Scientist: The target is an RNA-binding S4 domain-containing protein from Marinicauda: MPQALGIQPGHRRREGVSEAGLDKPSSQRCDLWLFRARFFKSRAAATRFVDAGHVRVDRFGQIQRIERASFAVRPADILIFVIGQTALRLRVEDLADRRGPAREAQALYERLDQTM

The starting nanobody, numbered sequentially, is: QVQLVETGGGLVQTGGSLRLSCKASGRTDGITFTGWFRQAPGKERDFVAKINLIRGRTTYADSVKGRFTISRDNASNMVYLLMNNLKPEDTAVYYCAAQARPPGSPYSYDGYTYWGQGTQVTVSS

Computed backbone of the complex, before any changes:
Amino acid sequence: MPQALGIQPGHRRREGVSEAGLDKPSSQRCDLWLFRARFFKSRAAATRFVDAGHVRVDRFGQIQRIERASFAVRPADILIFVIGQTALRLRVEDLADRRGPAREAQALYERLDQTM
Amino acid sequence: QVQLVETGGGLVQTGGSLRLSCKASGRTDGITFTGWFRQAPGKERDFVAKINLIRGRTTYADSVKGRFTISRDNASNMVYLLMNNLKPEDTAVYYCAAQARPPGSPYSYDGYTYWGQGTQVTVSS
Repeated sequence: MPQALGIQPGHRRREGVSEAGLDKPSSQRCDLWLFRARFFKSRAAATRFVDAGHVRVDRFGQIQRIERASFAVRPADILIFVIGQTALRLRVEDLADRRGPAREAQALYERLDQTM
Repeated sequence: QVQLVETGGGLVQTGGSLRLSCKASGRTDGITFTGWFRQAPGKERDFVAKINLIRGRTTYADSVKGRFTISRDNASNMVYLLMNNLKPEDTAVYYCAAQARPPGSPYSYDGYTYWGQGTQVTVSS
């Protein structure tokens, strides 16, 4: 008797699964990440900033402007933008599950030297 | 505001081991990353390893992966670099460096702002 196996092997969850085995996402909306990392006091302000095209990402050595606030950032992405008079070049260290206190937020990224 | 002091350098034979220590003092509550860098004579300063003091993630240069281990003791403000299977090309002055947030600023300093004076590591044949 034929056992036509309708099993759907291969899961996207193998990529991006956290070390702890929890349901940790492998990416996060850029506006949400910026809000949780405390670059903006509101989610709406972060959304407007990213939608206005103010953030560039360097991923695998390819620099592009982020066109939509829903763009998914990942660990190791380098985000490039200016807030006020402060130029920021940040490596994403981790994604956030909440907007925590300042020390927690500052550990979500590593601030890089402004390279030439 | 932050002082870093390295100890533990010295002369060791190829294949040997050495543990470097970095003691942080002063306003240490703002430190988010501590790293080790090295500089051989006539060369630029190279990254060796870093540790995120809040989240615990470690990162290594490819040339030292599997041989070096960075670790921390946050209670004592210590960061360590255990160097195993040392090679002559590991000979350098080793520097501890820290990335921290200035008081009153929402953002870390640009790059690594605080540096120790360095400790010599010499690996002989």

All structures and binding effects discussed here are predicted rather than measured.

Should we expect the binder mutation R55Y to be a downgrade?

Colleague: No, a predicted upgrade. In CDR2, R55 forms a salt bridge with target D94 but sits near the positive target K24. Tyrosine keeps contact with target D94 and A107, reaches L108 and hydrogen-bonds to the E104 backbone. Broader contact and less repulsion probably outweigh the lost bridge. This variant becomes the template.

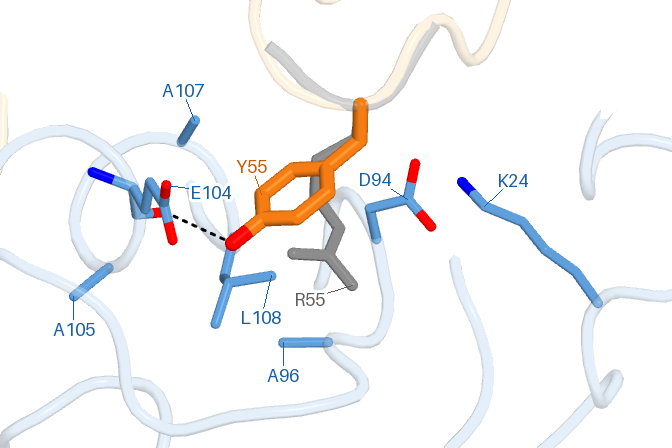
R55Y near target K24, D94, E104 and L108, with the old side chain gray, the new one orange and target residues blue. Here and below, any dashes link polar atoms that lie close in one sampled model; the description keeps to bonds found in a majority of the models.

Scientist: Is predicted binding worse or better with D110P?

Colleague: Better. The CDR3 aspartate has no lasting contact, whereas proline rests against target R111 and D113 and may also stiffen the loop. It carries forward.

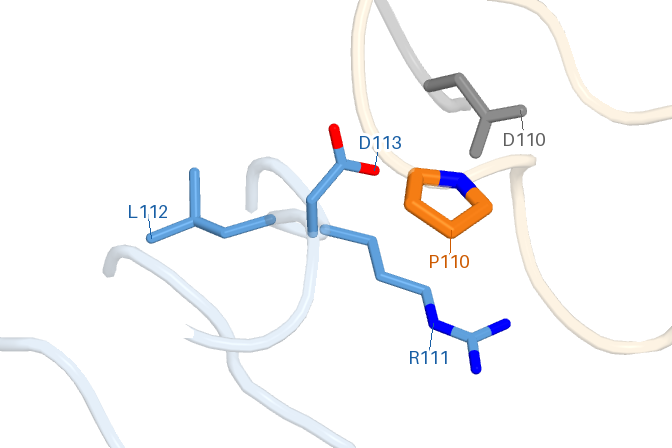
D110P beside target R111, L112 and D113.

Scientist: Do Y55G, Y107R and G111H leave the target bound more firmly?

Colleague: No, far less firmly in the prediction. They remove Y55's ring, replace the CDR3 tyrosine lying against target F39, T86 and L88, and enlarge a glycine whose backbone bonds to target R111. The variant cannot be placed reliably, so lost aromatic packing is only a plausible cause. The template stands.

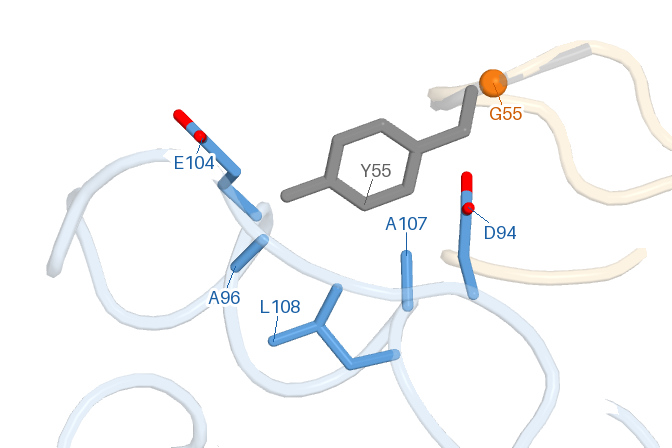
Y55G near target D94, E104, A107 and L108.

Scientist: Evaluate D29E: better binder, worse binder, or equivalent?

Colleague: A worse binder, as modelled. In CDR1, D29's backbone hydrogen-bonds to target R103, which glutamate only grazes. The charge is unchanged, suggesting that local geometry matters. D29 stays.

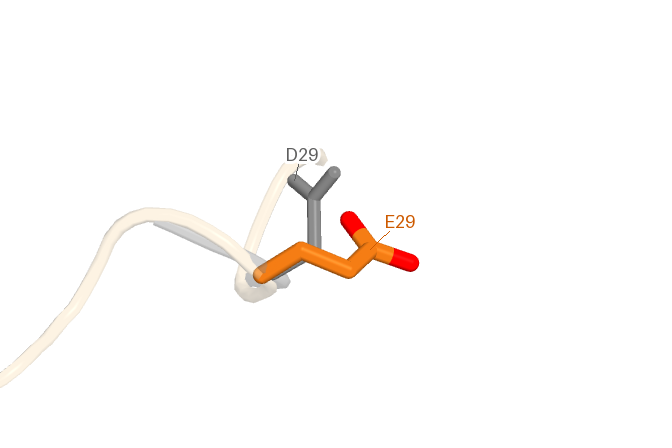
D29E, with no target residue close enough to draw.

Scientist: Will the target be bound less tightly after P102V and Y109P?

Colleague: Yes, far less tightly, by prediction. In CDR3, P102 has no stable contact and Y109 just brushes target R111. No dependable complex emerges, and those sparse contacts don't explain why. The pair is dropped.

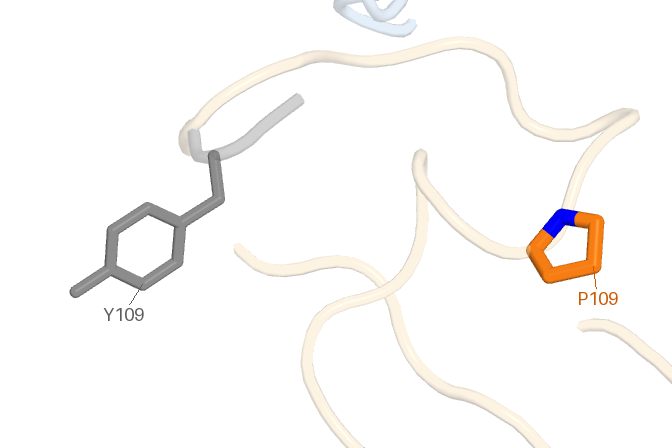
Y109P, with no target residue within drawing range.

Scientist: Is G30S with Q99K a downgrade from the template?

Colleague: No, essentially a lateral move in the prediction. Binder position 30 makes no sustained contact either way. In CDR3, lysine turns Q99's hydrogen bond with target E110 into a salt bridge and the binder shifts, without net benefit. Neither is kept.

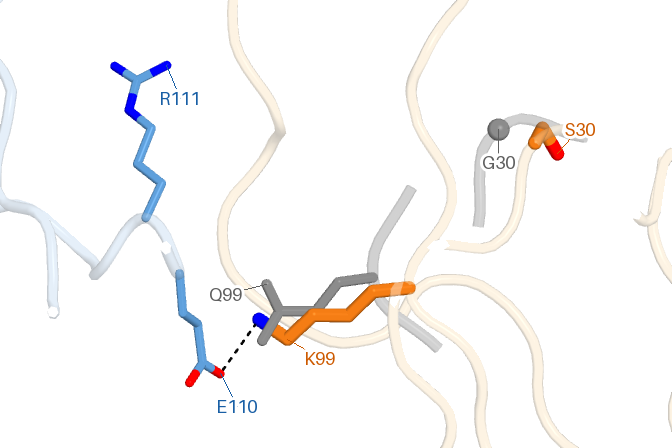
Q99K and G30S, with target E110 and R111.

Scientist: Is modelled binding worse or better with R101A and S108Y?

Colleague: Neither; about unchanged. Alanine retains little of R101's contact with target Q106. Y108 loses serine's backbone hydrogen bond to target R111 and only skims target Y109 and R111. As the binder resettles, its R57 gains target P75, perhaps compensating. The template remains.

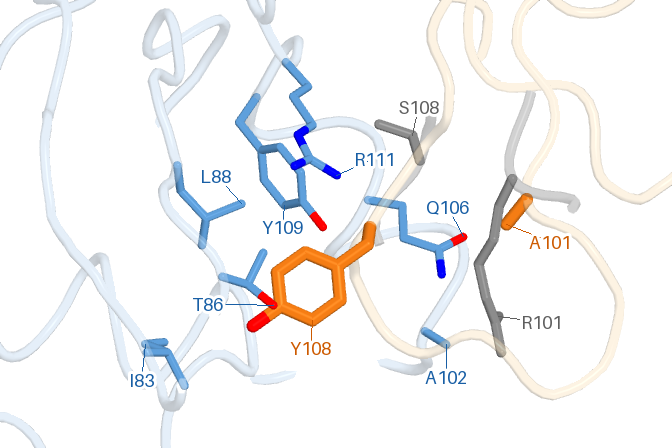
S108Y and R101A, with target Q106, Y109 and R111.

Scientist: I'm curious whether T32I, S108Y and Y109P hold the target more firmly.

Colleague: Yes, more firmly, as computed. In CDR1, I32 keeps target A107 and exchanges Q106 for R103. Binder Y108 now meets target Q106 and hydrogen-bonds to the backbone of target Y109, while binder P109 has no persistent partner. Added nonpolar contact may help, but no mutation can be credited alone. All three enter the template.

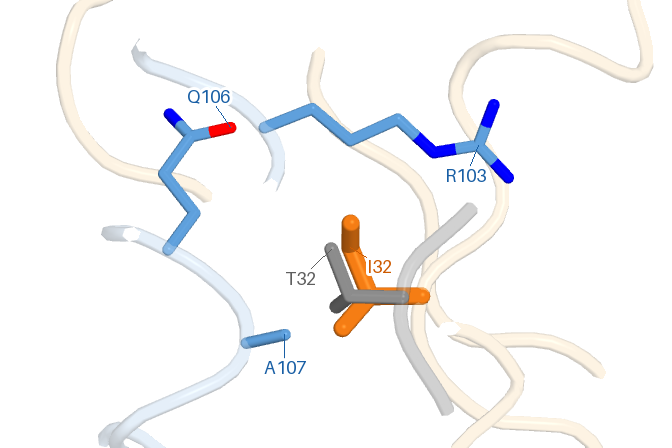
T32I beside target R103, Q106 and A107.

Scientist: Evaluate L53W with I54V: better, worse, or equivalent?

Colleague: A better predicted binder. In CDR2, W53 gains a glancing contact with target R103, and V54 covers target R103, E104 and A107 just as isoleucine does. These contacts hardly explain the gain. Both carry forward.

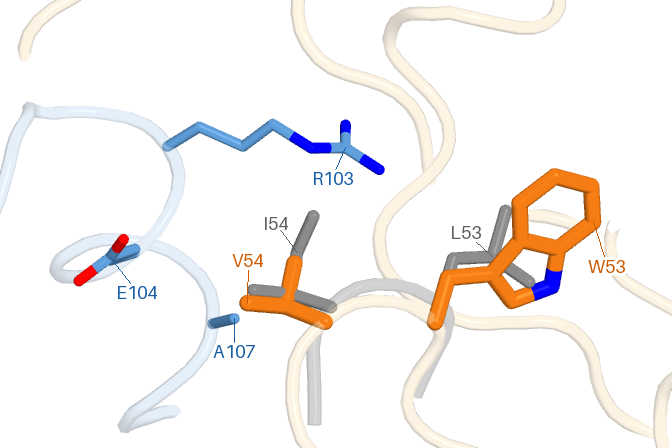
I54V and L53W near target R103, E104 and A107.

Scientist: Will the target be bound less tightly after T59Y and R101V?

Colleague: Yes, much less tightly in the model. Where T59 in CDR2 scarcely reaches target E93, tyrosine lies against it and bonds to its backbone. V101 retains contact with target Q106. The binder moves, but these contacts leave the loss unexplained. Both are discarded.

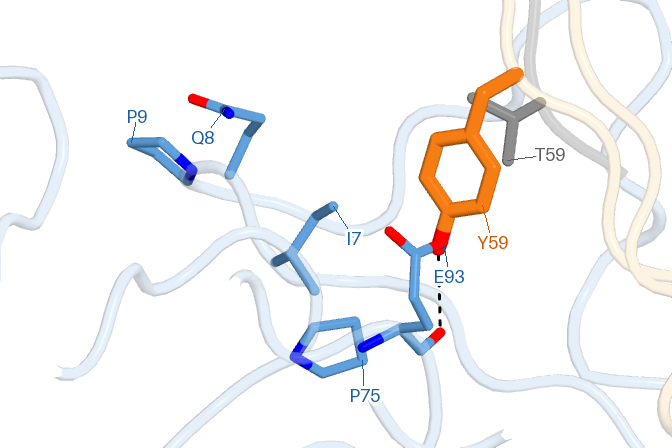
T59Y near target P75 and E93.

Scientist: Should Y55I with S105H be considered a downgrade?

Colleague: Yes, a predicted downgrade. I55 keeps only target D94, losing A107, L108 and the E104 backbone bond. In CDR3, H105 loses serine's backbone bond to target Q106, and the binder repositions. Either mutation could be responsible, and neither is kept.

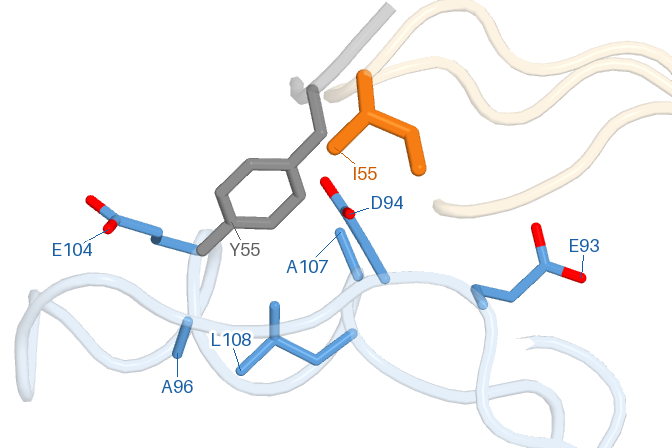
Y55I near target D94, E104, A107 and L108.

Scientist: Is expected binding worse or better with I31V?

Colleague: Neither; essentially unchanged. This CDR1 residue bonds to target R103 through its backbone, which valine does too. The template keeps I31.

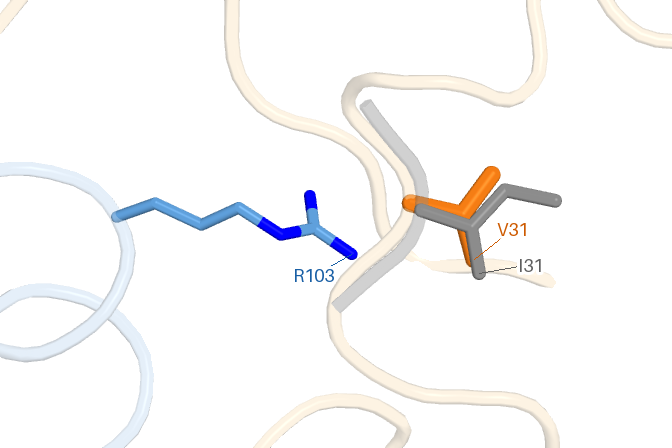
I31V beside target R103.

Scientist: Does N52H leave the target bound more firmly?

Colleague: No, far less firmly, by prediction. N52 in CDR2 hydrogen-bonds to the backbone of target A107. With histidine there is no trustworthy binding arrangement, possibly because the ring cannot fit where the small amide does. N52 stays.

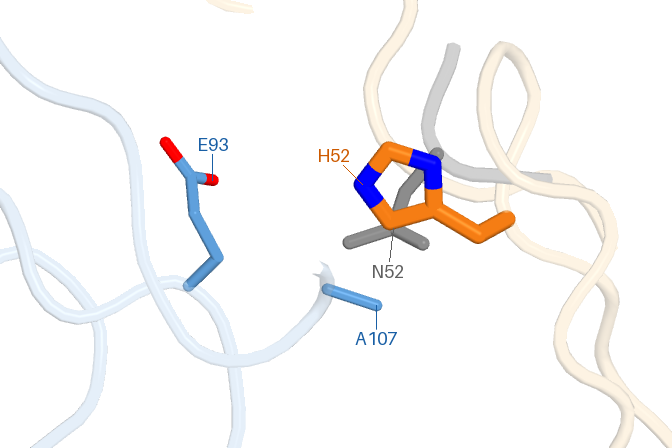
N52H near target E93 and A107.

Scientist: Evaluate K50H: better, worse, or equivalent?

Colleague: A far worse binder, as modelled. K50 in CDR2 forms salt bridges with target E93 and E110, despite target R91 nearby. Histidine is shorter and mostly neutral, so it probably cannot replace them, though this variant's placement is uncertain. K50 stays.

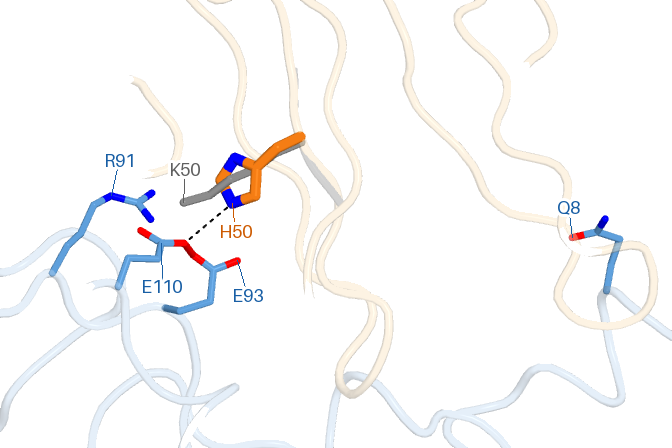
K50H among target R91, E93 and E110.

Scientist: Will the target be bound less tightly after R101A and P102V?

Colleague: No, more tightly in the prediction. A101 sits against target R103 instead of Q106, and V102's backbone bonds to target Q106. Valine has the backbone NH that proline lacks, which may help CDR3 rearrange. The binder shifts, giving up hydrogen bonds from its Q99 and S105. The pair joins the template.

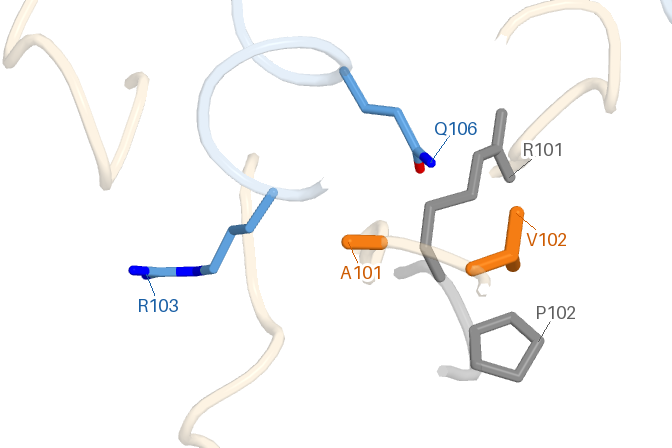
R101A and P102V beside target R103 and Q106.

Scientist: Is A101R with P109Y a downgrade?

Colleague: Yes, a large predicted downgrade. Arginine hydrogen-bonds to target Q106, but the binder moves and V102's backbone bond disappears. Binder P109, which now rests on target R111 and Q114, gives way to a tyrosine without lasting contacts. The loop's fit appears disturbed, so the template is unchanged.

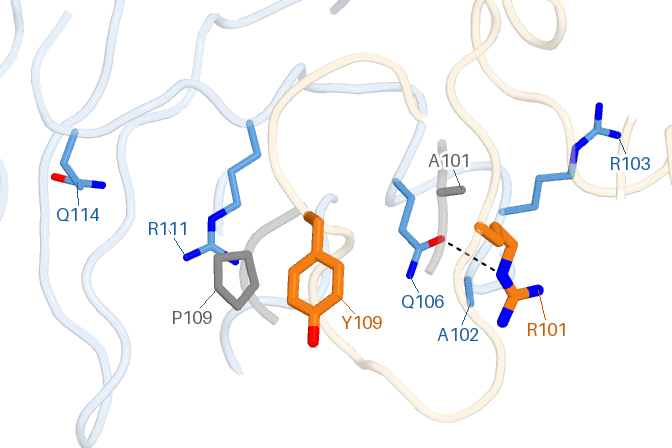
A101R and P109Y, with target R103, Q106, R111 and Q114.

Scientist: Is predicted binding worse or better with N52W?

Colleague: Far worse. Tryptophan contacts target E93 but loses the A107 backbone bond. The binder is displaced, its F33 leaving target E93 and A107 and its Y55 losing the bond to target E104. As with histidine, bulk is the likely problem. N52 remains.

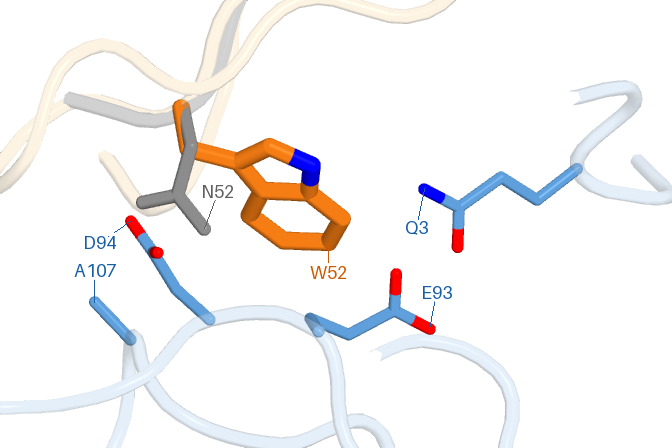
N52W near target E93, D94 and A107.

Scientist: Which design comes out best overall?

Colleague: The one carrying T32I, L53W, I54V, R55Y, R101A, P102V, S108Y, Y109P and D110P. It is predicted to bind far better than the start, with a confidently modelled interface: QVQLVETGGGLVQTGGSLRLSCKASGRTDGIIFTGWFRQAPGKERDFVAKINWVYGRTTYADSVKGRFTISRDNASNMVYLLMNNLKPEDTAVYYCAAQAAVPGSPYYPPGYTYWGQGTQVTVSS

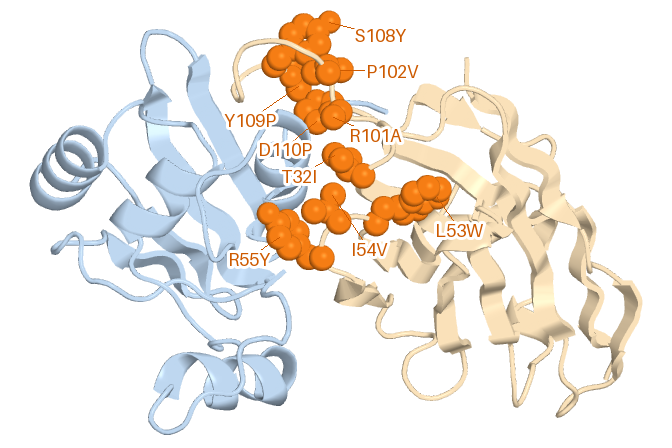
The final complex, with the target pale blue, the binder pale orange and side chains changed from the start as orange spheres.

Scientist: What does this target want from a binder?

Colleague: The predictions favor a CDR2 with lysine at 50 for target E93 and E110, a compact asparagine at 52 for the target A107 backbone, and tyrosine at 55 spanning target D94, E104 and L108. Nonpolar binder residues I32, F33 and V54 cover the target helix from R103 to A107, while the backbones of binder D29 and I31 hold target R103.

In CDR3, they favor small A101 paired with V102, aromatic Y107 against target F39, I83 and L88, and prolines at 109 and 110. Context matters here: P102V and Y109P fare badly together on an early template, yet both belong to the best design.

The predictions argue against rings at binder position 52, histidine at 50, glutamate at 29 and combinations that remove Y55. An extra hydrogen bond or salt bridge is no assurance of better predicted binding when the binder shifts as well.